# Designing a Nanobody Against a DUF2288 Protein

The target is a DUF2288 domain-containing protein from Hahellaceae, possibly one domain of it.

Target sequence: MTSDTQAHLAKLLEQTALIHWDELQVHFARGALIRVADNVDLVETALSIVKNDTAAVKGLQALKQLDAPNDDDARAWADQNPEFWALVIAPWVLIQGPIPPKE

Starting nanobody: QVQLQESGGGLVQAGGSLRLSCAASGSTSSLRYMGWYRQAPGKQREFVAISSRTFEYLAGSVKGRFTISRDNAKNTVYLQMNSLEPEDTAVYYCNVRAAGGEYWGQGTQVTVSA

Folding the sequences together gives this model.
């Protein structure tokens, strides 16, 4: 992995934040959310999208590691208002989670 | 829930070395990123270094002098600090990003005397 790639990943990580569903719902409504599976690295996925690595993105899609939230998800999350790890890669917003509630 | 225990800080002369450790315990099966930030008096907290399973990155101000490493068996991240300068004086904080959220250590003081 090159130093430029590592720097890009670190910058994407710095731009990643915990965001509650009520702030993400607008992006759900416009169809811009991409949900990343919990076993997949969010920041590396974001880099693949930024660099237009279509083979990597298609591979993740084929394994159902990238998906869009559905209406059932949105209804559940509207009630719970959970947090997600979120990263904006315009026009998309990548999310990972939800974060389990604290006990 | 993840608990962090930092160690390895202290007083050292310029040019010297210290090794910071941060051990994670609790729900550690999903530690995604482990790293270090620092805060000098009167300044904002600043990024120092980060380690993931696949990449590592150090801030430009410490590149070549500091290295970051992990011991996955111990869920521990290390910051090896060489060629220390008085400007490195700060409280150093361990930061962990896990599936369950973000966690911060209590901070450990590093003081570099001229």
């Amino acid at each position: 992995m090159t130093s430029d790639t590592q720097a890009h990943l670190a910058k994407l990580l710095e731009q990643t934040a915990l965001i509650h569903w009520d702030e993400l719902q607008v992006h759900f409504a416009r169809g811009a959310l991409i949900r990343v599976a919990d076993n997949v690295d969010l920041v590396e996925t974001a880099l693949s999208i930024v660099k237009n690595d279509t083979a990597a993105v298609k591979g993740l899609q084929a394994l159902k590691q990238l998906d869009a939230p559905n209406d059932d998800d949105a209804r559940a999350w509207a009630d719970q208002n959970p947090e997600f790890w979120a990263l904006v890669i315009a026009p998309w917003v990548l999310i990972q989670g939800p974060i389990p509630p604290k006990e | 829930q993840v608990q962090l225990q930092e160690s390895g800080g202290g007083l050292v002369q310029a040019g010297g070395s210290l090794r910071l450790s941060c051990a994670a315990s609790g729900s550690t099966s999903s530690l995604r990123y482990m790293g270090w930030y620092r805060q000098a008096p009167g300044k904002q907290r600043e990024f120092v270094a980060i380690s993931s399973r696949t990449f590592e990155y150090l801030a430009g101000s410490v590149k070549g002098r500091f290295t970051i490493s992990r011991d996955n068996a111990k869920n521990t991240v290390y910051l090896q600090m060489n060629s220390l300068e008085p400007e490195d004086t700060a409280v150093y904080y361990c930061n962990v990003r896990a599936a369950g959220g973000e966690y911060w250590g209590q901070g450990t003081q590093v003081t570099v005397s001229a």

The target's site spans helices (including Q6, L9, L13, V43 and E44), strands (W85, Q96) and loops (D38, D41, P100). Numbering runs sequentially along each chain, with no antibody scheme. Every structure and binding effect here is a model's informed guess, not a measurement.

Each round makes swaps in the nanobody's parent sequence, the best design so far.

## Round 1

Problem: What do R32S in CDR1 and T54H in CDR2 do?

Solution: Predicted affinity is much lower, and the model cannot place the binder confidently. In the parent, R32 forms a salt bridge with target D38 and hydrogen-bonds to target Q96, while T54 hydrogen-bonds to target E44. Serine lacks arginine's reach and charge, and histidine is bulkier than threonine; either could matter.

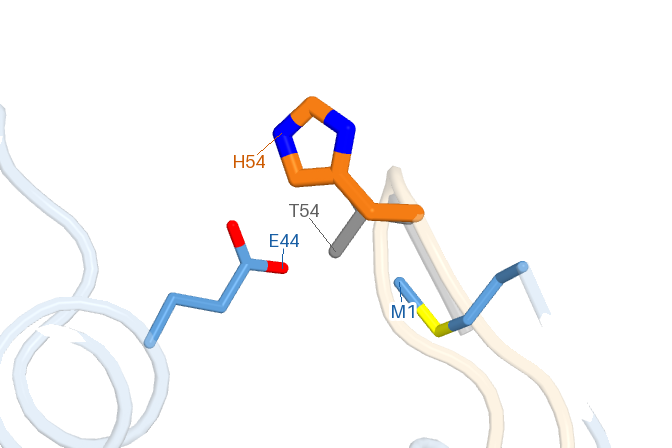
T54H near target M1 and E44, with the old side chain gray, the new orange and target residues blue. Each close-up shows one of several predicted models, with close polar atoms joined by dashes; the text counts only contacts that most of the models share.

## Round 2

Problem: How do Y33W in CDR1 and G100A and E102D in CDR3 fare?

Solution: Predicted affinity is far lower, with no reliable pose. The parent's Y33 lies against target L13 and hydrogen-bonds to target D41, an arrangement that tryptophan, larger and without a hydroxyl, may not reproduce. Shortening E102 could also loosen its contact with target W85.

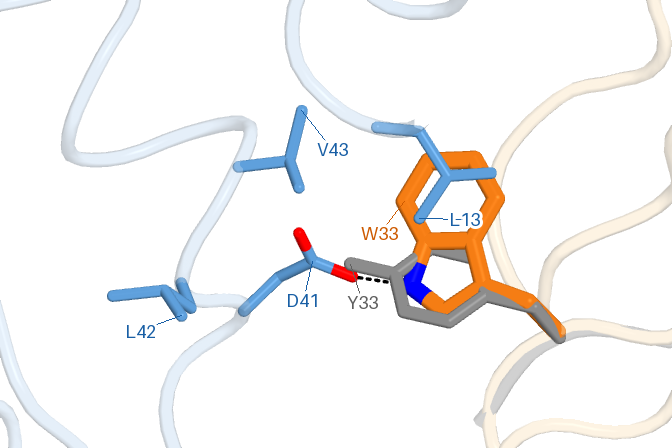
Y33W beside target L13, D41 and V43.

## Round 3

Problem: What about Y33N with Y57F in CDR2?

Solution: Again predicted affinity is much lower and the placement uncertain. Asparagine has no ring to cover target L13. Phenylalanine keeps the ring with which Y57 meets target Q6, A7 and A10, so position 33 is the likelier, though unproven, cause.

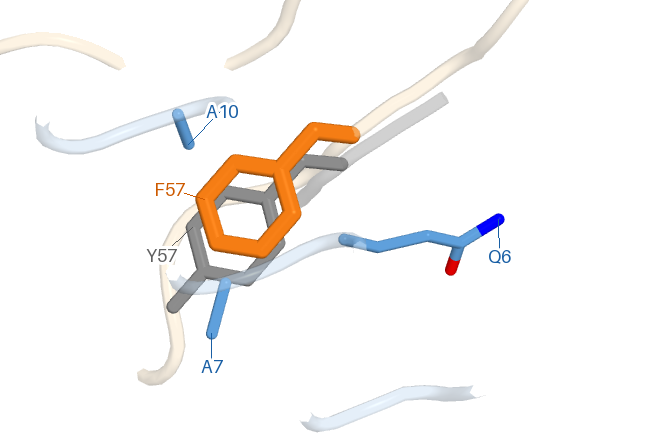
Y57F near target Q6, A7 and A10.

## Round 4

Problem: What follows from Y57S with G101A in CDR3?

Solution: Predicted affinity is sharply lower, and no dependable pose emerges. Serine offers the target helix far less surface than tyrosine. The parent's G101 only grazes target W85 and I99, but glycine's flexibility may help the loop bend.

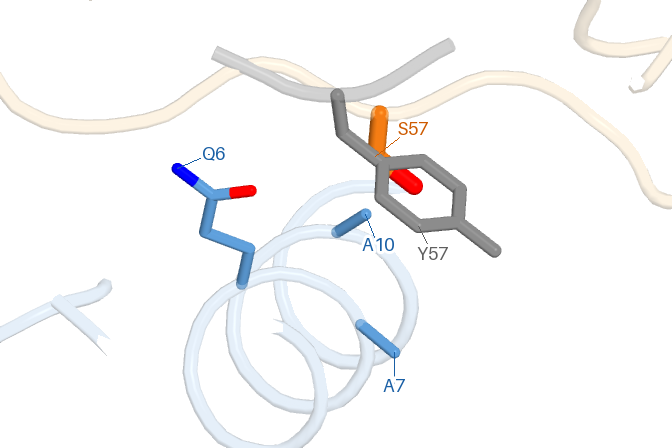
Y57S near target Q6, A7 and A10.

## Round 5

Problem: How do Y57I, L58Y and G100L compare?

Solution: Predicted affinity is higher, and all three swaps enter the parent sequence. I57 keeps target Q6 and A10 and trades A7 for L9, a natural partner for a branched hydrocarbon. L100 rests on target P100, while Y58 only brushes target Q6. Binder Y33 adds packing and a backbone hydrogen bond at target V43, although binder R97 loses its bond to target T16. Better nonpolar fit is a plausible shared explanation.

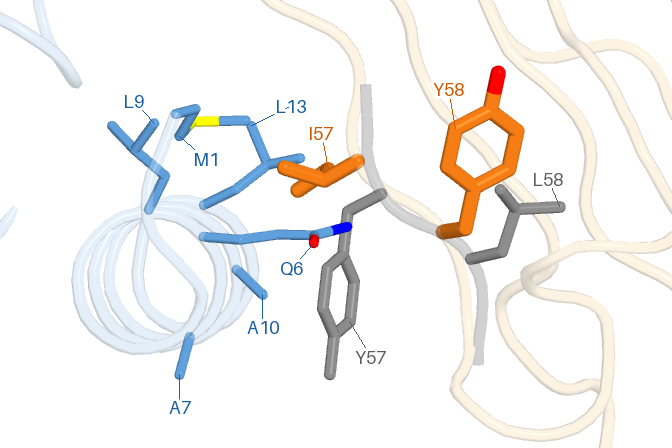
Y57I and L58Y along target Q6, L9, A10 and L13.

## Round 6

Problem: What do S52G in CDR2 and A98S in CDR3 bring?

Solution: The pair gives higher predicted affinity and is carried forward. Position 52 gives up a faint touch on target D41, and position 98 keeps its backbone hydrogen bond to target W85, so direct contacts explain little. Elsewhere, binder F55 shifts from target V43 to L13 and binder I57 reaches target M1, suggesting that CDR2 settles differently.

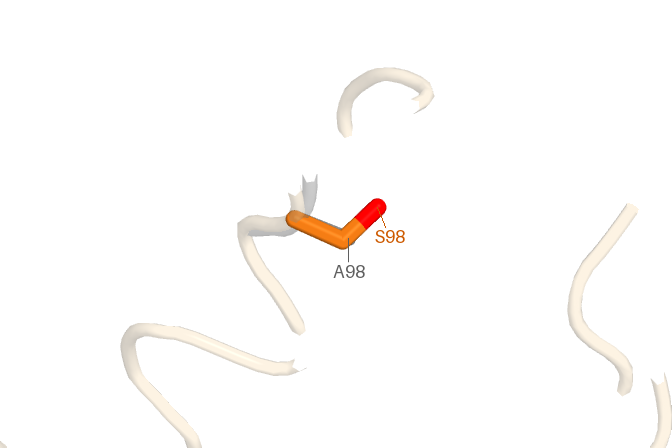
A98S, with no target residue close enough to draw.

## Round 7

Problem: What happens with R32N and G101L?

Solution: Predicted affinity is much lower, without a trustworthy pose. Asparagine cannot make R32's salt bridge to target D38. Leucine may crowd the spot where G101 skims target L18, W85 and I99. This round cannot separate the two effects.

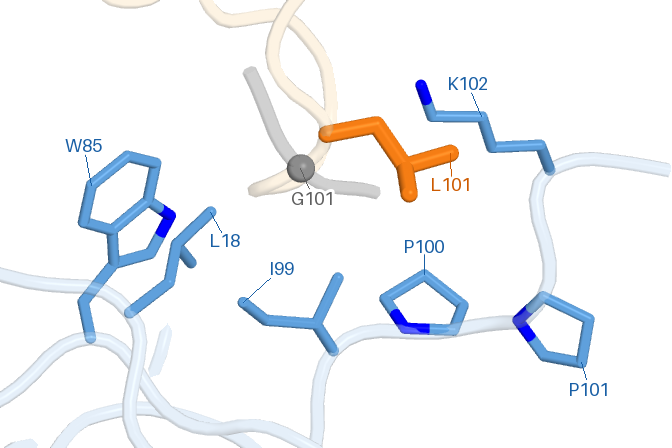
G101L near target L18, W85 and I99.

## Round 8

Problem: Where do F55Y, I57Y and A99L lead?

Solution: They lead to far lower predicted affinity and an unresolved pose. The parent's F55 and I57 both lie against target L9 and L13, and two tyrosines may fit that shared space poorly. Leucine also adds bulk where A99 just reaches target I99 and P100.

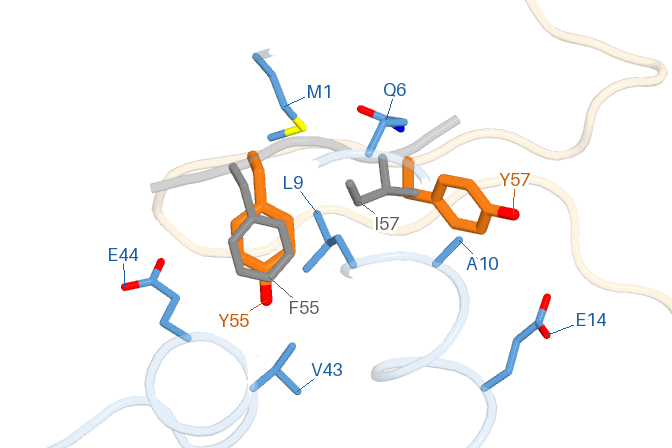
F55Y and I57Y near target M1, L9, A10 and E44.

## Round 9

Problem: How does CDR2 take T54S and F55Q?

Solution: Predicted affinity is much lower. Both S54 and Q55 hydrogen-bond to target E44, but position 55 leaves target L9 and L13, and binder I57 loses target M1 and L13. An added polar bond apparently cannot repay the loss of hydrophobic cover.

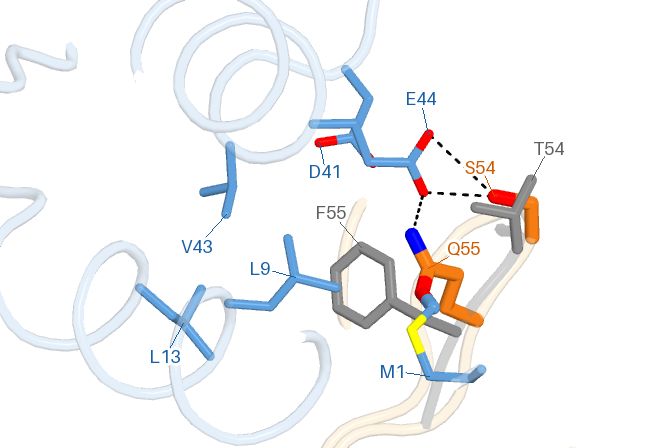
F55Q and T54S near target L9, L13 and E44.

## Round 10

Problem: What is the effect of R32T, Y33F and I50Q?

Solution: Predicted affinity ends up far lower, with the binder's position in doubt. Phenylalanine lacks the hydroxyl available for Y33's bonds to target D41 and V43. Glutamine makes I50's contact with target L13 polar, and threonine removes the charge facing target D38. Any of these may contribute.

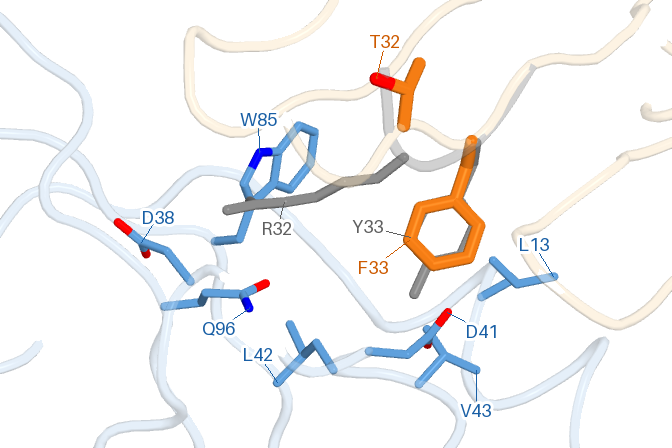
Y33F and R32T laid onto the parent's pose, near target L13, D38, D41 and Q96.

## Round 11

Problem: What do G52S, F55Y and E56P do to CDR2?

Solution: Predicted affinity is higher, and this becomes the parent sequence. Y55 keeps target L9 and E44, adds M1 and hydrogen-bonds to D41. The backbone of P56 bonds to target Q6, and proline may steady the loop. The restored S52 grazes target D41. Framework F47 now meets target L13 and E14, while binder T54 lets go of target E44. F55Y also appears in round 8, so its neighbors probably matter.

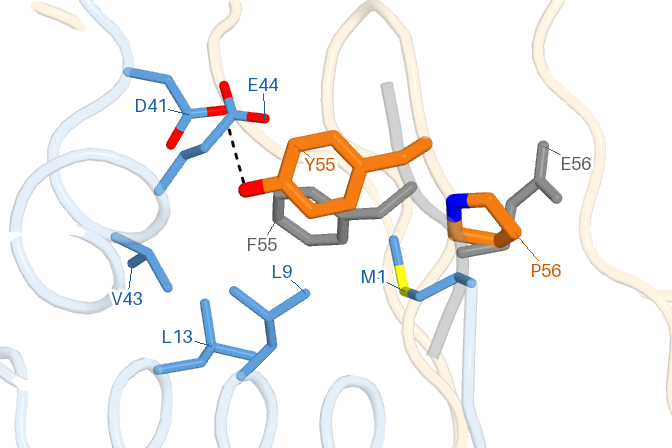
F55Y and E56P near target M1, L9, D41 and E44.

## Round 12

Problem: What comes of I50V and S98G?

Solution: Predicted affinity is lower. V50 still touches target L13, and G98 keeps the backbone bond to target W85. Binder R32, however, loses its salt bridge to target D38 and its hold on target Q96, gaining contact with target D41. The smaller side chains may let the binder shift.

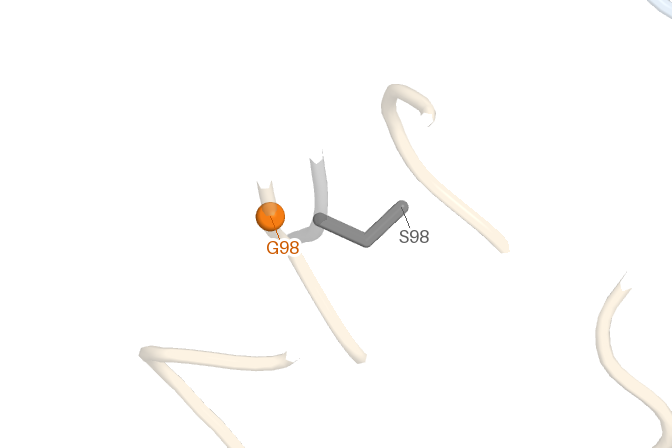
S98G, with no target residue within drawing range.

## Round 13

Problem: How do S52P, Y58N and R97L fare?

Solution: Much lower predicted affinity results, with no convincing pose. The parent's R97 packs against target L13 and W85 and donates a hydrogen bond to the L13 backbone, which leucine's side chain cannot do. The CDR2 swaps might also disturb Y58's backbone bond to target Q6.

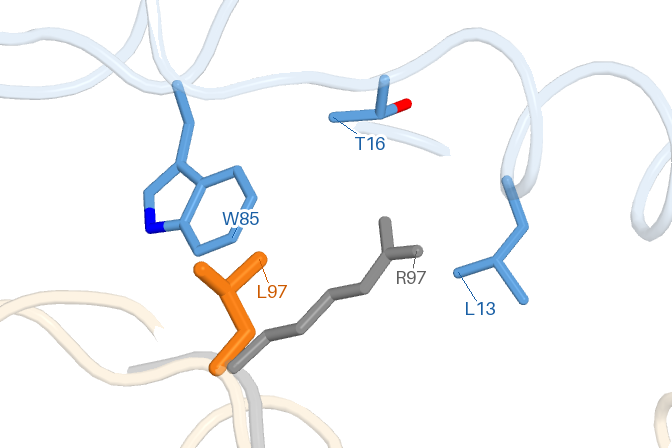
R97L laid onto the parent's pose, near target L13, T16 and W85.

## Round 14

Problem: What if CDR3 takes R97Y, A99I and E102L?

Solution: Predicted affinity is far lower, and the model settles on no pose. R97 and E102 both contact target W85 in the parent. Rigid tyrosine may not follow arginine's path to the target backbone, and the added hydrophobic bulk seems not to compensate.

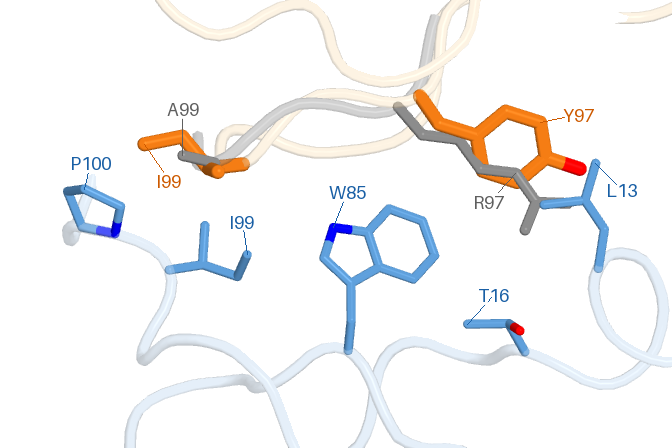
R97Y and A99I near target L13, W85 and I99.

## Round 15

Problem: What do R32L, Y33K and Y55F produce?

Solution: They produce much lower predicted affinity and an unreliable placement. Both tyrosines that hydrogen-bond to target D41 are gone, as is R32's charge. Earlier parents accommodate F55, which points toward the CDR1 swaps.

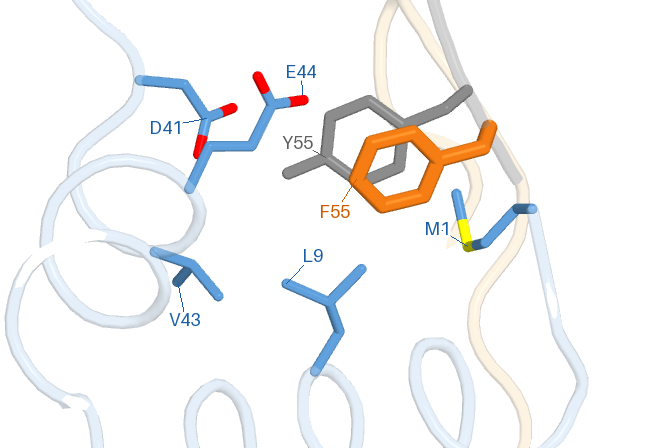
Y55F near target M1, L9, D41 and E44.

## Round 16

Problem: How do R32N, A99G and L100E compare?

Solution: Predicted affinity is about the same, and the parent stays. N32 loses the bonds to target D38 and Q96, while G99 and E100 only skim target I99 and P100. The salt bridge thus seems dispensable here. That casts suspicion on G101L in round 7, and warns against blaming round 12 on R32 alone.

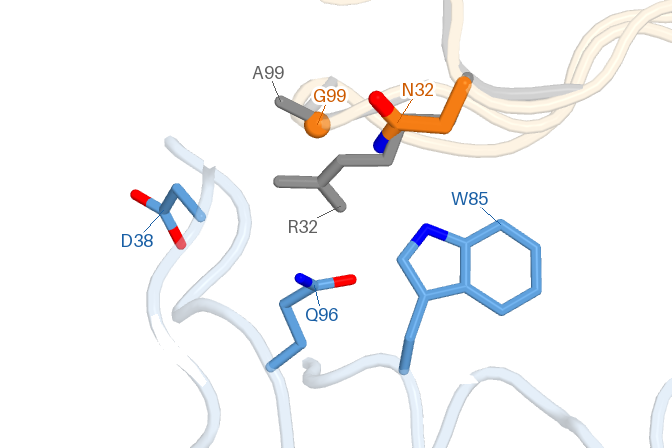
R32N and A99G, with target D38, W85 and Q96.

## What the target wants

The best design comes from round 11, with a confidently modelled interface and much higher predicted affinity than the start. It carries F55Y, E56P, Y57I, L58Y, A98S and G100L.

Final nanobody: QVQLQESGGGLVQAGGSLRLSCAASGSTSSLRYMGWYRQAPGKQREFVAISSRTYPIYAGSVKGRFTISRDNAKNTVYLQMNSLEPEDTAVYYCNVRSALGEYWGQGTQVTVSA

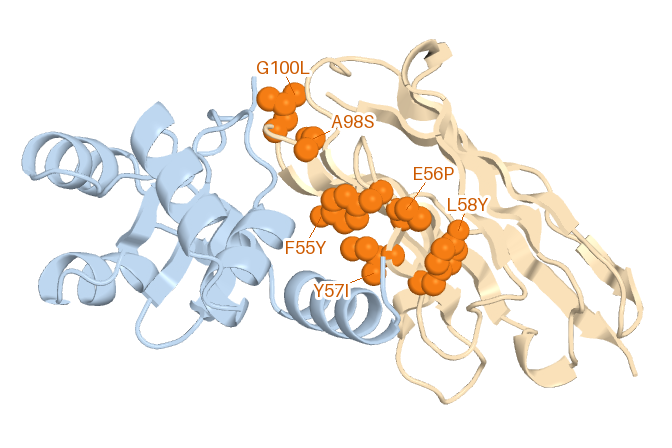
The final complex, target pale blue and binder pale orange, with side chains changed from the start as orange spheres.

The predictions favor hydrophobic cover over target L9, A10 and L13, supplied by binder Y33, F47, I50, Y55 and I57. Tyrosine suits binder positions 33 and 55, offering a ring for packing and a hydroxyl for target D41. Binder R97 links target L13 and W85, while the backbones of binder 56, 58 and 98 bond to target Q6 and W85. Binder R32 and L100 make contacts that appear replaceable.

The predictions disfavor replacing binder Y33 or R97, enlarging A99 or G101, and trading the ring at 55 for a polar chain. Since every round combines swaps, each of these preferences remains an inference.